# Reading a minibinder interface, mutation by mutation

The starting design is an 85-residue helical minibinder that sits against a mostly helical patch of its target, a DUF6884 domain-containing protein from Halobaculum. All structures and binding outcomes here are computed predictions, and none has been measured in an experiment.

Target sequence: METFGLVQAGACPFRGRGKAVDRYATAFFTKKAELAELVSDEWVVLAEGQGVVDPDEEVEGVDREFTELEPAAQARWSMEAVADVASRVRKHEYERVVVFADRPMRDALKERGGLLSRMTAAGAETIEPLAGIGGQEQQERWLDEQLSIRRDAADPSAEDLDSGLDELSSG

Starting design: SPSFEELDYELDAEDYDELKRVQQKLFDAFEDDEEAQELVEKISANEKVSKKVLAVARENPNASPEETEKLLKKVQKEYEEKYEQ

The predicted pose of the binder on its target:
Amino acid sequence: METFGLVQAGACPFRGRGKAVDRYATAFFTKKAELAELVSDEWVVLAEGQGVVDPDEEVEGVDREFTELEPAAQARWSMEAVADVASRVRKHEYERVVVFADRPMRDALKERGGLLSRMTAAGAETIEPLAGIGGQEQQERWLDEQLSIRRDAADPSAEDLDSGLDELSSG
Amino acid sequence: SPSFEELDYELDAEDYDELKRVQQKLFDAFEDDEEAQELVEKISANEKVSKKVLAVARENPNASPEETEKLLKKVQKEYEEKYEQ
Repeated sequence: METFGLVQAGACPFRGRGKAVDRYATAFFTKKAELAELVSDEWVVLAEGQGVVDPDEEVEGVDREFTELEPAAQARWSMEAVADVASRVRKHEYERVVVFADRPMRDALKERGGLLSRMTAAGAETIEPLAGIGGQEQQERWLDEQLSIRRDAADPSAEDLDSGLDELSSG
Repeated sequence: SPSFEELDYELDAEDYDELKRVQQKLFDAFEDDEEAQELVEKISANEKVSKKVLAVARENPNASPEETEKLLKKVQKEYEEKYEQ
């Protein structure tokens, strides 16, 4: 199944330019990006203040949390990000979008950007693997388990991720 | 309707919520029309165009989805001719 991954950027306290995947590389981000790489055909970074950026794109980084943006800035960012994602989904005919982001960003993408309706209109289902797992510590442990399982498997896929998430989301 | 230059003010969160509702109506009305949906995505990605779209939607509160699409195509074309040449 053609799968497109969305990974929320980590904080970047240092000035200078570098690839997004390196500049946003907190431990939490790195785990999400690694799992996205394993389960997605392509993935991008959701970087507040910059929008949707390719992992190898040169950026200066993001030094504040999404929730620190004013409400209008959150709304603008969410609308623009969802539009960019939808455009990419249509162009490359992805069938599934997997979102690795915290609750404030997921809520903004859905409520202000229209993520779910826009992905359905573009022909893709939306999966939020971290929804319902609790806080960051629990999510990091879950990510460690998923990475361990998939590193041992010969053929990791987003379907395995989706099945596990459906069970956790229903609990 | 105002020119792109006359729309240099900042939109608030309620303005963006209204813009989302306008665009959602088009998505709902044209679910099988990929060209119309791509137009809405292109507009959503561009703040200048989005501001003009909001102004045009407010000036035409009773426009049908078809009428609204034509208005938005005109706005997007004006933007492209002015800023992408």

Along the binder's first helix, Ala13 meets target Pro71, Tyr16 and Leu19 lie against target Met79, Asp17 and Lys20 meet target Arg112, and Phe27 rests on target Arg118 and Ala121. From the second helix, Gln37 touches target Ala121 and Glu41 touches target Ala86. From the third, Glu47 forms a salt bridge with target Arg76.

## E6D

Problem: Will E6D let the binder engage the target more strongly?

Solution: No, it is predicted to engage about as strongly. Neither Glu nor the shorter Asp makes lasting target contact from this binder loop. The starting design remains the best design so far.

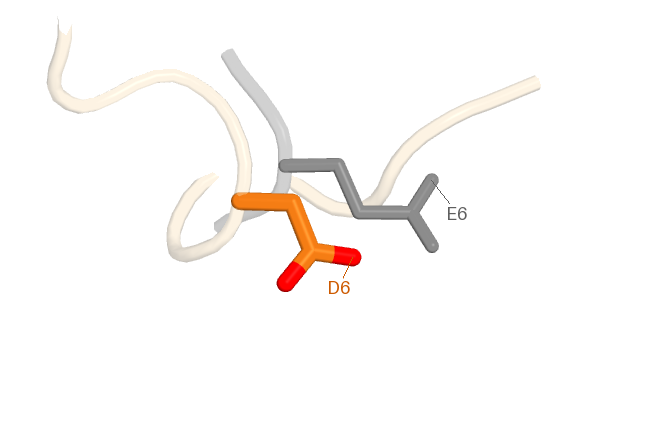
E6D, with the old side chain gray and the new one orange; target residues, blue elsewhere, are too distant to appear. In every panel, a dashed line is a polar contact in that particular model; the text follows the consensus of the predictions, so the two can differ.

## Q24F

Problem: Does the Q24F variant hold on to the target more tightly?

Solution: Seemingly not; its predicted grip loosens sharply. Gln24, on the binder's first helix, grazes target Ser117. With Phe, no reliable bound arrangement emerges, suggesting that a nonpolar ring suits this polar neighbor poorly.

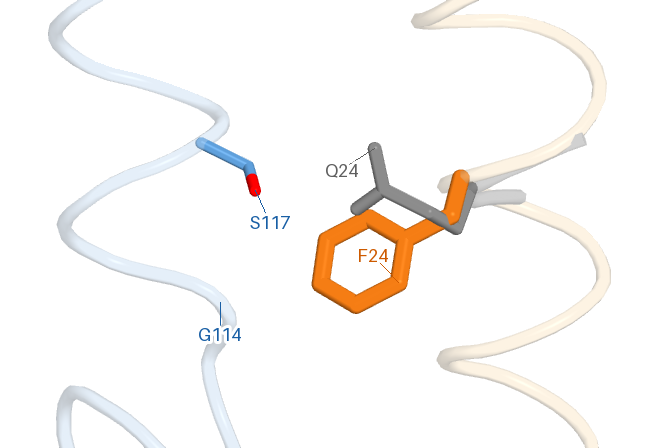
Q24F beside target Gly114 and Ser117.

## L19F

Problem: Is the interaction with the target likely to be reinforced by L19F?

Solution: No, it is predicted to be badly undermined. Binder Leu19 nestles against target Met79, whereas Phe leaves the binder's placement uncertain. Both are hydrophobic, so size or shape is probably the obstacle.

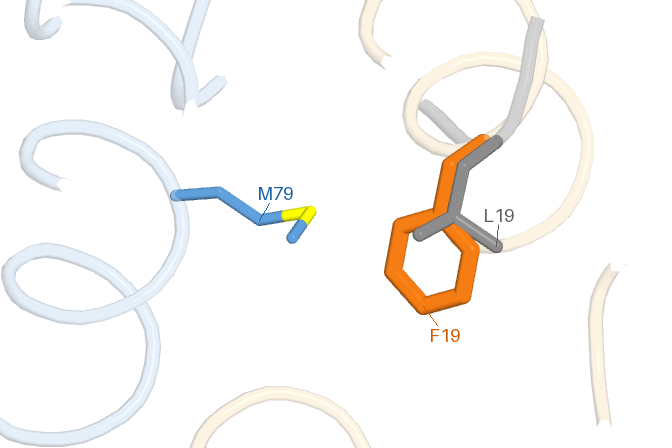
L19F beside target Met79.

## Q23Y

Problem: Will Q23Y let the binder engage the target more strongly?

Solution: No, expected binding is about the same. Gln23, on the binder's first helix, skims target Met79 and Arg118. Tyr settles against Met79, and binder Tyr16 picks up target Ala72, but the added packing brings no clear benefit and the mutation is dropped.

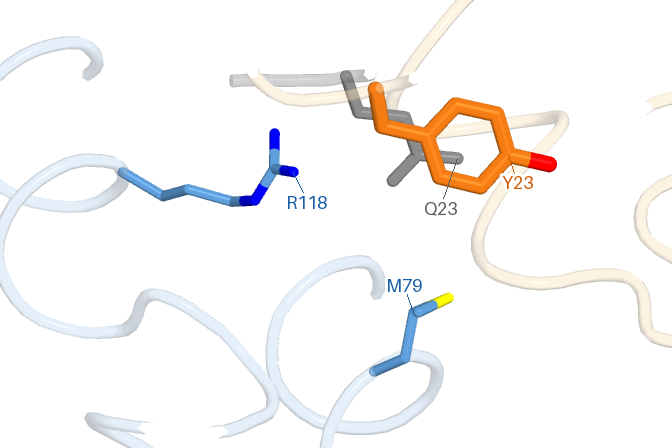
Q23Y with target Met79 and Arg118.

## F27L

Problem: Does the F27L variant hold on to the target more tightly?

Solution: Seemingly yes; its predicted grip tightens. Binder Phe27 lies against target Arg118 and Ala121, while the smaller Leu only brushes Arg118, so the contacts do not explain the gain. F27L is carried forward.

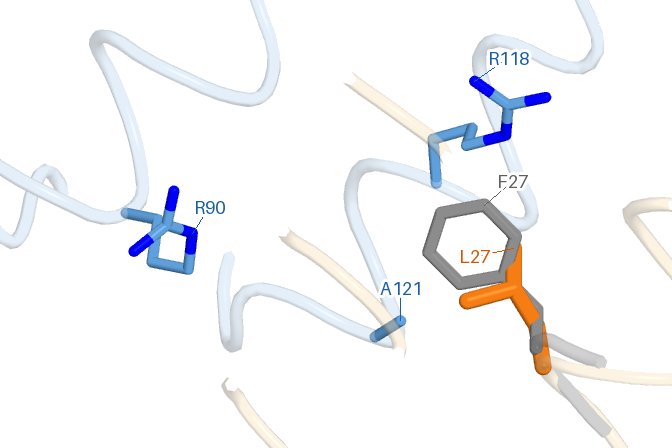
F27L with target Arg90, Arg118 and Ala121.

## D12T

Problem: Is the interaction likely to be reinforced by D12T?

Solution: Yes, it is predicted to be reinforced. At this binder loop position, Asp and Thr both just graze target Ala72. Removing a negative charge may help, though the contacts reveal no cause. D12T joins F27L in the best design so far.

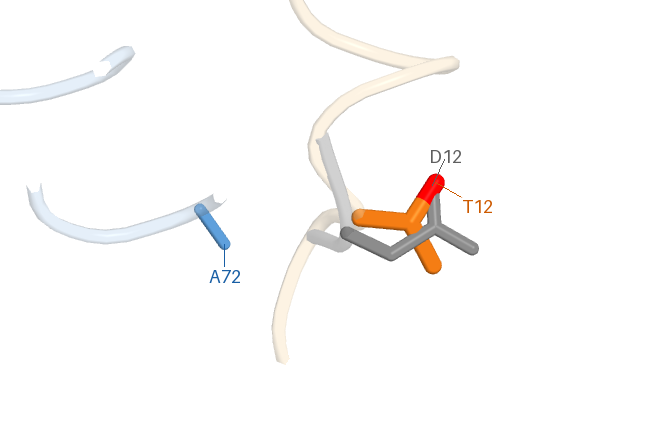
D12T beside target Ala72.

## Q23V and L27K

Problem: Will Q23V with L27K let the binder engage the target more strongly?

Solution: No, far less strongly, by prediction. Binder Gln23 and Leu27 both lightly touch target Arg118, and the variant has no dependable placement. Lys may be repelled by that arginine, but neither mutation is tested alone.

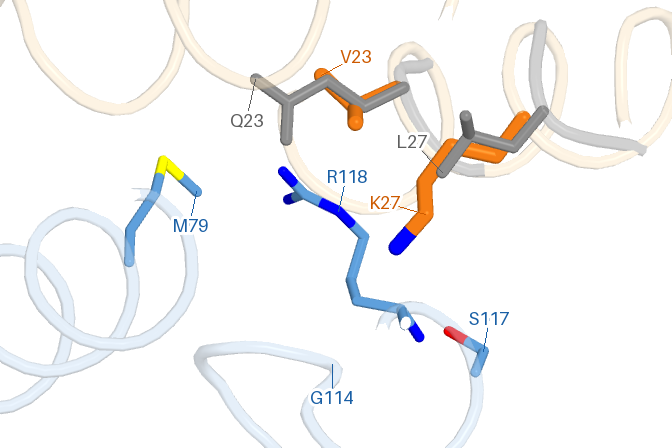
Q23V and L27K laid onto the earlier design's pose, with target Met79, Gly114, Ser117 and Arg118.

## Q24V

Problem: Does the Q24V variant hold on to the target more tightly?

Solution: Seemingly not; its modeled grip loosens greatly. In the best design so far, binder Gln24 hydrogen-bonds to target Ser117, which Val can only lean against. Other contacts shift, and binder Lys20 loses its bond to the backbone of target Glu111. Together with Q24F, this suggests that position 24 needs a polar group.

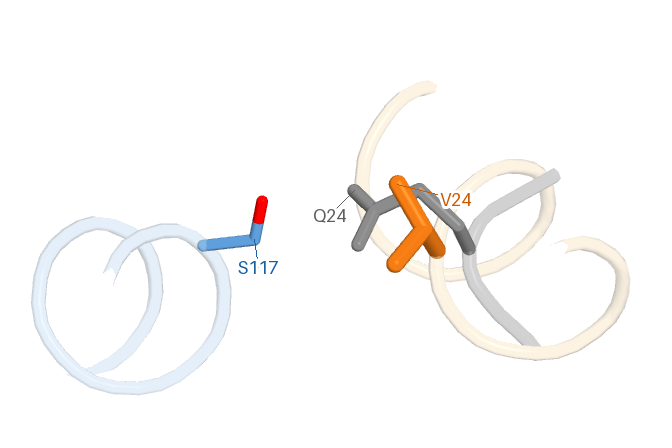
Q24V beside target Ser117.

## E38W and V40Y

Problem: Is the interaction likely to be reinforced by E38W with V40Y?

Solution: No, it is expected to be severely undermined. On the binder's second helix, Trp38 loses the faint contact Glu had with target Arg90. Tyr40 presses on target Arg118, which Val only skimmed, and hydrogen-bonds to the backbone of target Gly113, while binder Glu41 slips off target Ala86. Either bulky ring might disturb how the helix sits.

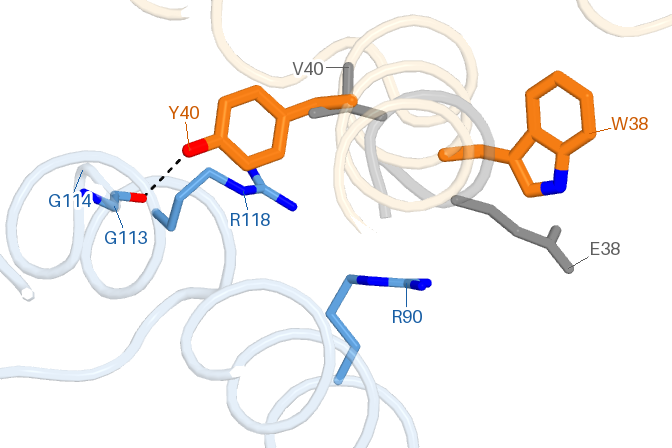
E38W and V40Y with target Arg90, Gly113, Gly114 and Arg118.

## Q23F and Q37V

Problem: Will Q23F with Q37V let the binder engage the target more strongly?

Solution: No, it is predicted to engage less strongly. Binder Phe23 gains packing against target Met79. Binder Gln37 had rested on target Arg90 and Ala121, hydrogen-bonding to the latter's backbone, whereas Val scarcely reaches Arg90. That loss is a plausible cause, though the pair does not isolate it.

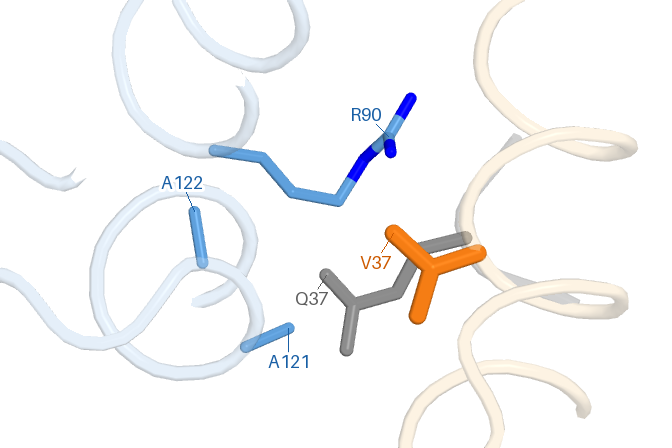
Q37V with target Arg90, Ala121 and Ala122.

## E41Y

Problem: Does the E41Y variant hold on to the target more tightly?

Solution: Seemingly not; its computed grip is far looser. Binder Glu41 lies against target Ala86 and Ser87 and forms a salt bridge with target Arg90. Tyr yields no convincing complex, perhaps because it removes the charge and adds bulk.

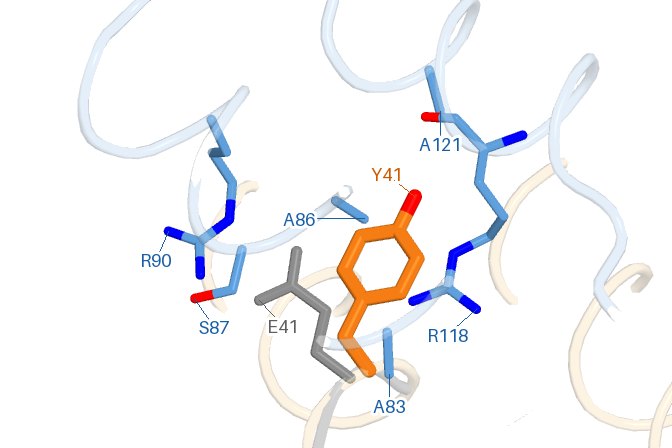
E41Y laid onto the earlier design's pose, with target residues including Ala86, Ser87, Arg90 and Arg118.

## L19Y and K20Y

Problem: Is the interaction likely to be reinforced by L19Y with K20Y?

Solution: No, it is predicted to be greatly undermined. Binder Leu19 rests on target Met79, and binder Lys20 bonds to the backbone of target Glu111. With two tyrosines, the docking becomes uncertain. Crowding at position 19 would echo L19F, but losing Lys20 could matter too.

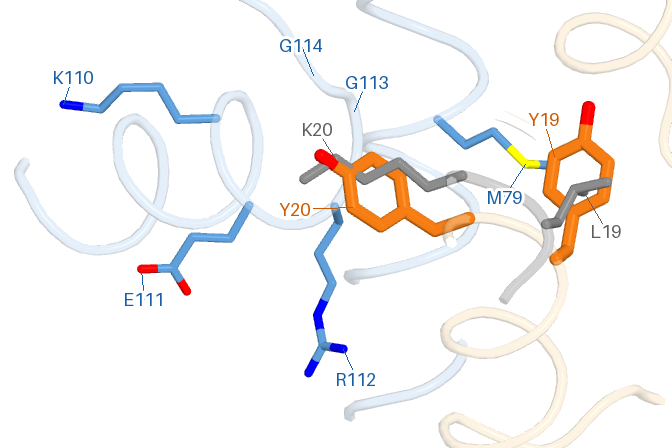
L19Y and K20Y with target Met79 and Lys110 through Gly114.

## Q37S

Problem: Will Q37S let the binder engage the target more strongly?

Solution: No, expected binding is far weaker. Ser gives up binder Gln37's packing and its hydrogen bond to the backbone of target Ala121. A new salt bridge from binder Glu34 to target Arg90 does not compensate. Ser, like Val, is probably too short.

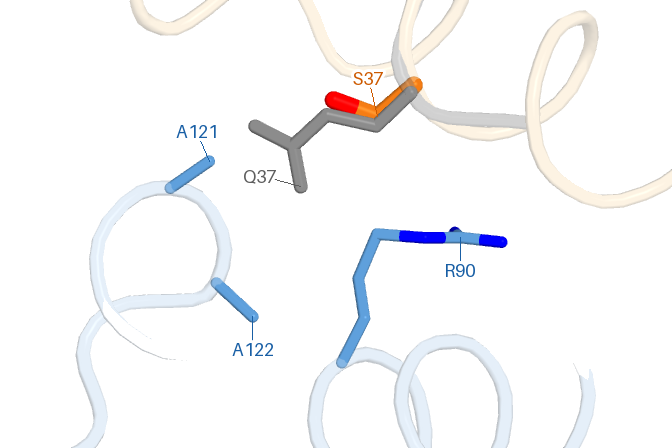
Q37S with target Arg90, Ala121 and Ala122.

## E41D and S50L

Problem: Does the variant with E41D and S50L hold on to the target more tightly?

Solution: Seemingly yes; its predicted grip is far tighter. Binder Asp41 keeps the salt bridge to target Arg90, adds one to target Arg118, and shifts its packing from target Ala86 and Ser87 to Ala83. On the binder's third helix, Leu50 reaches target Met79, where Ser made no lasting contact.

Binder Lys20 also rearranges to meet target Ser78, Met79 and the charge of Glu111, while binder Leu19 leaves Met79 and binder Gln37 loses its bond to target Ala121. Both charge pairing and hydrophobic cover may contribute, and their shares cannot be separated. Both mutations are carried forward.

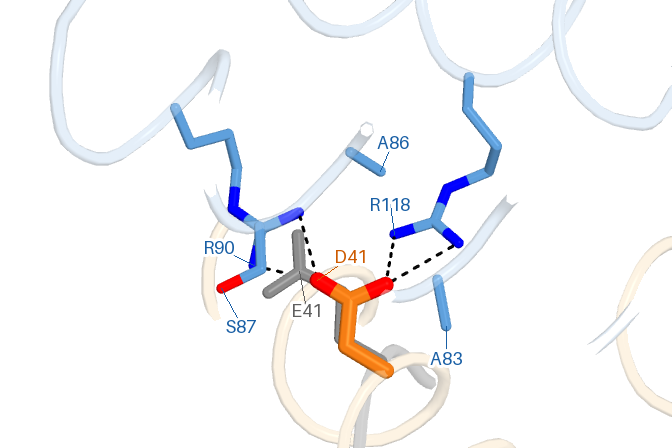
E41D with target Ala83, Ala86, Ser87, Arg90 and Arg118.

## L11E

Problem: Is the interaction likely to be reinforced by L11E?

Solution: No, it is predicted to be heavily undermined. Leu and Glu alike only brush target Ala72 from this binder loop, yet binder Lys20 loses its new contacts with target Ser78 and Met79 and its salt bridge to target Glu111. The added charge may act indirectly, by changing how the first helix sits.

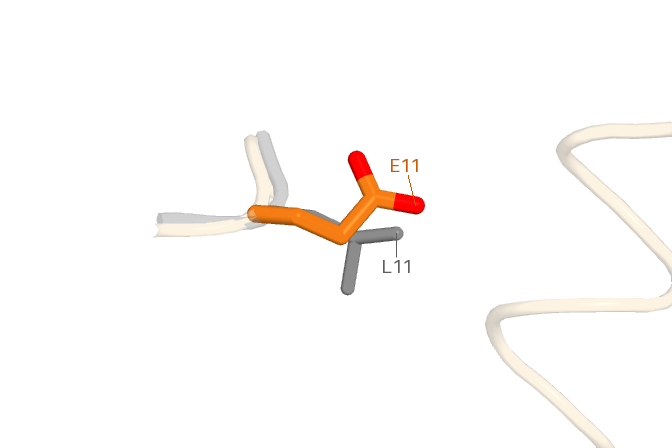
L11E, with no target residue near enough to draw.

## S44L

Problem: Will S44L let the binder engage the target more strongly?

Solution: No, far less strongly, as modeled. Ser44, on the binder's second helix, already fits against target Met79. With Leu, no trustworthy bound structure appears, suggesting that there is little room for a larger side chain.

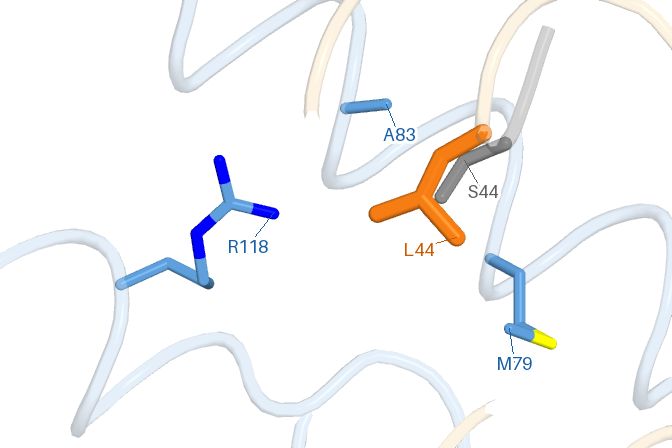
S44L with target Met79, Ala83 and Arg118.

## L11M

Problem: Does the L11M variant hold on to the target more tightly?

Solution: Seemingly not; its predicted grip stays similar. Met grazes target Ala72 just as binder Leu11 does. Set beside L11E, this suggests that the position prefers a hydrophobic side chain to an acidic one. Leu11 stays.

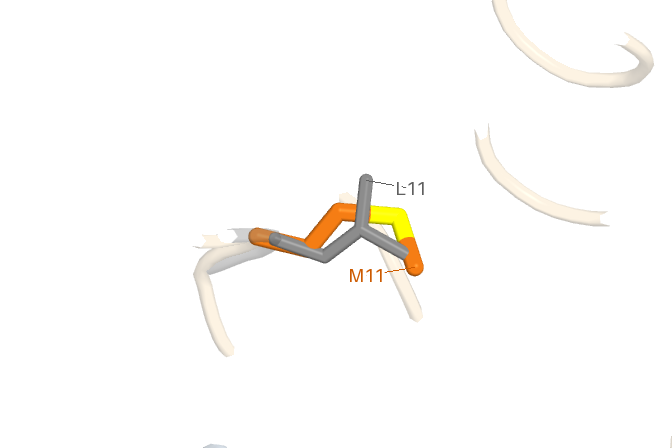
L11M, with no target residue close enough to show.

## D41I

Problem: Is the interaction likely to be reinforced by D41I?

Solution: No, it is expected to be deeply undermined. Binder Asp41 pairs with target Arg90 and Arg118, which nonpolar Ile cannot do, and the variant's placement is unresolved. As with E41Y, losing the acid is the likely reason.

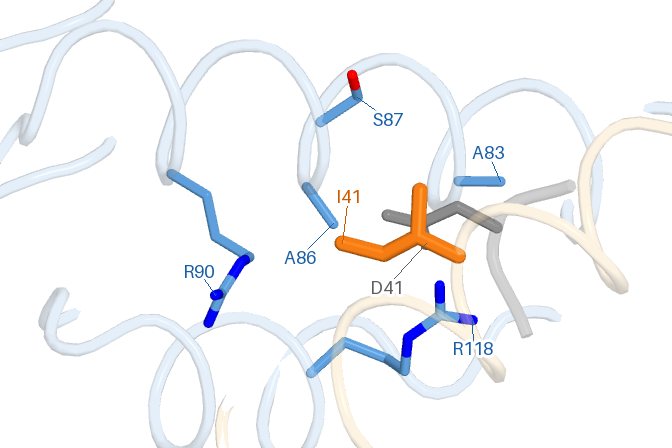
D41I with target Ala83, Ala86, Ser87, Arg90 and Arg118.

## What this target wants from a binder

The best design overall carries D12T, F27L, E41D and S50L. It has a confidently modeled interface and is predicted to bind far better than the start.

Final design: SPSFEELDYELTAEDYDELKRVQQKLLDAFEDDEEAQELVDKISANEKVLKKVLAVARENPNASPEETEKLLKKVQKEYEEKYEQ

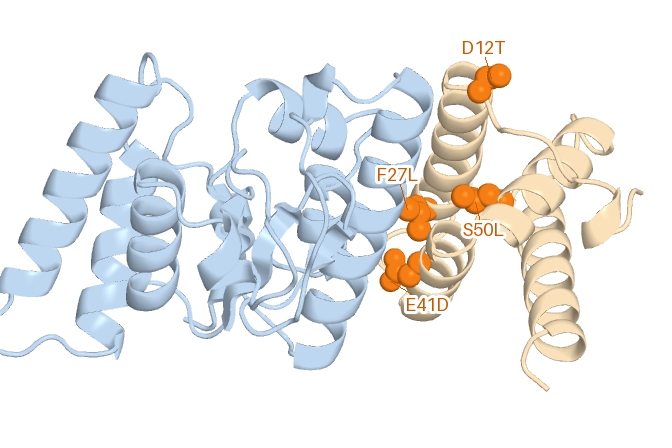
The final complex, with the target pale blue, the binder pale orange and side chains that differ from the start as orange spheres.

The predictions favor a binder that surrounds target Met79, here with Tyr16, Lys20, a small Ser44 and a hydrophobic Leu50. They also favor acids facing the target's arginines: binder Asp17 at Arg112, binder Glu47 at Arg76, and binder Asp41 between Arg90 and Arg118. Long polar side chains suit binder positions 24 and 37, where glutamines hydrogen-bond to target Ser117 and Arg118, respectively.

Where the binder's contact is lighter, the predictions prefer Leu to Phe at 27, Thr to Asp at 12, and Leu or Met to Glu at 11. They argue against aromatic rings at binder position 19, extra bulk at 44, nonpolar residues at 24, short side chains at 37, and giving up the negative charge at 41.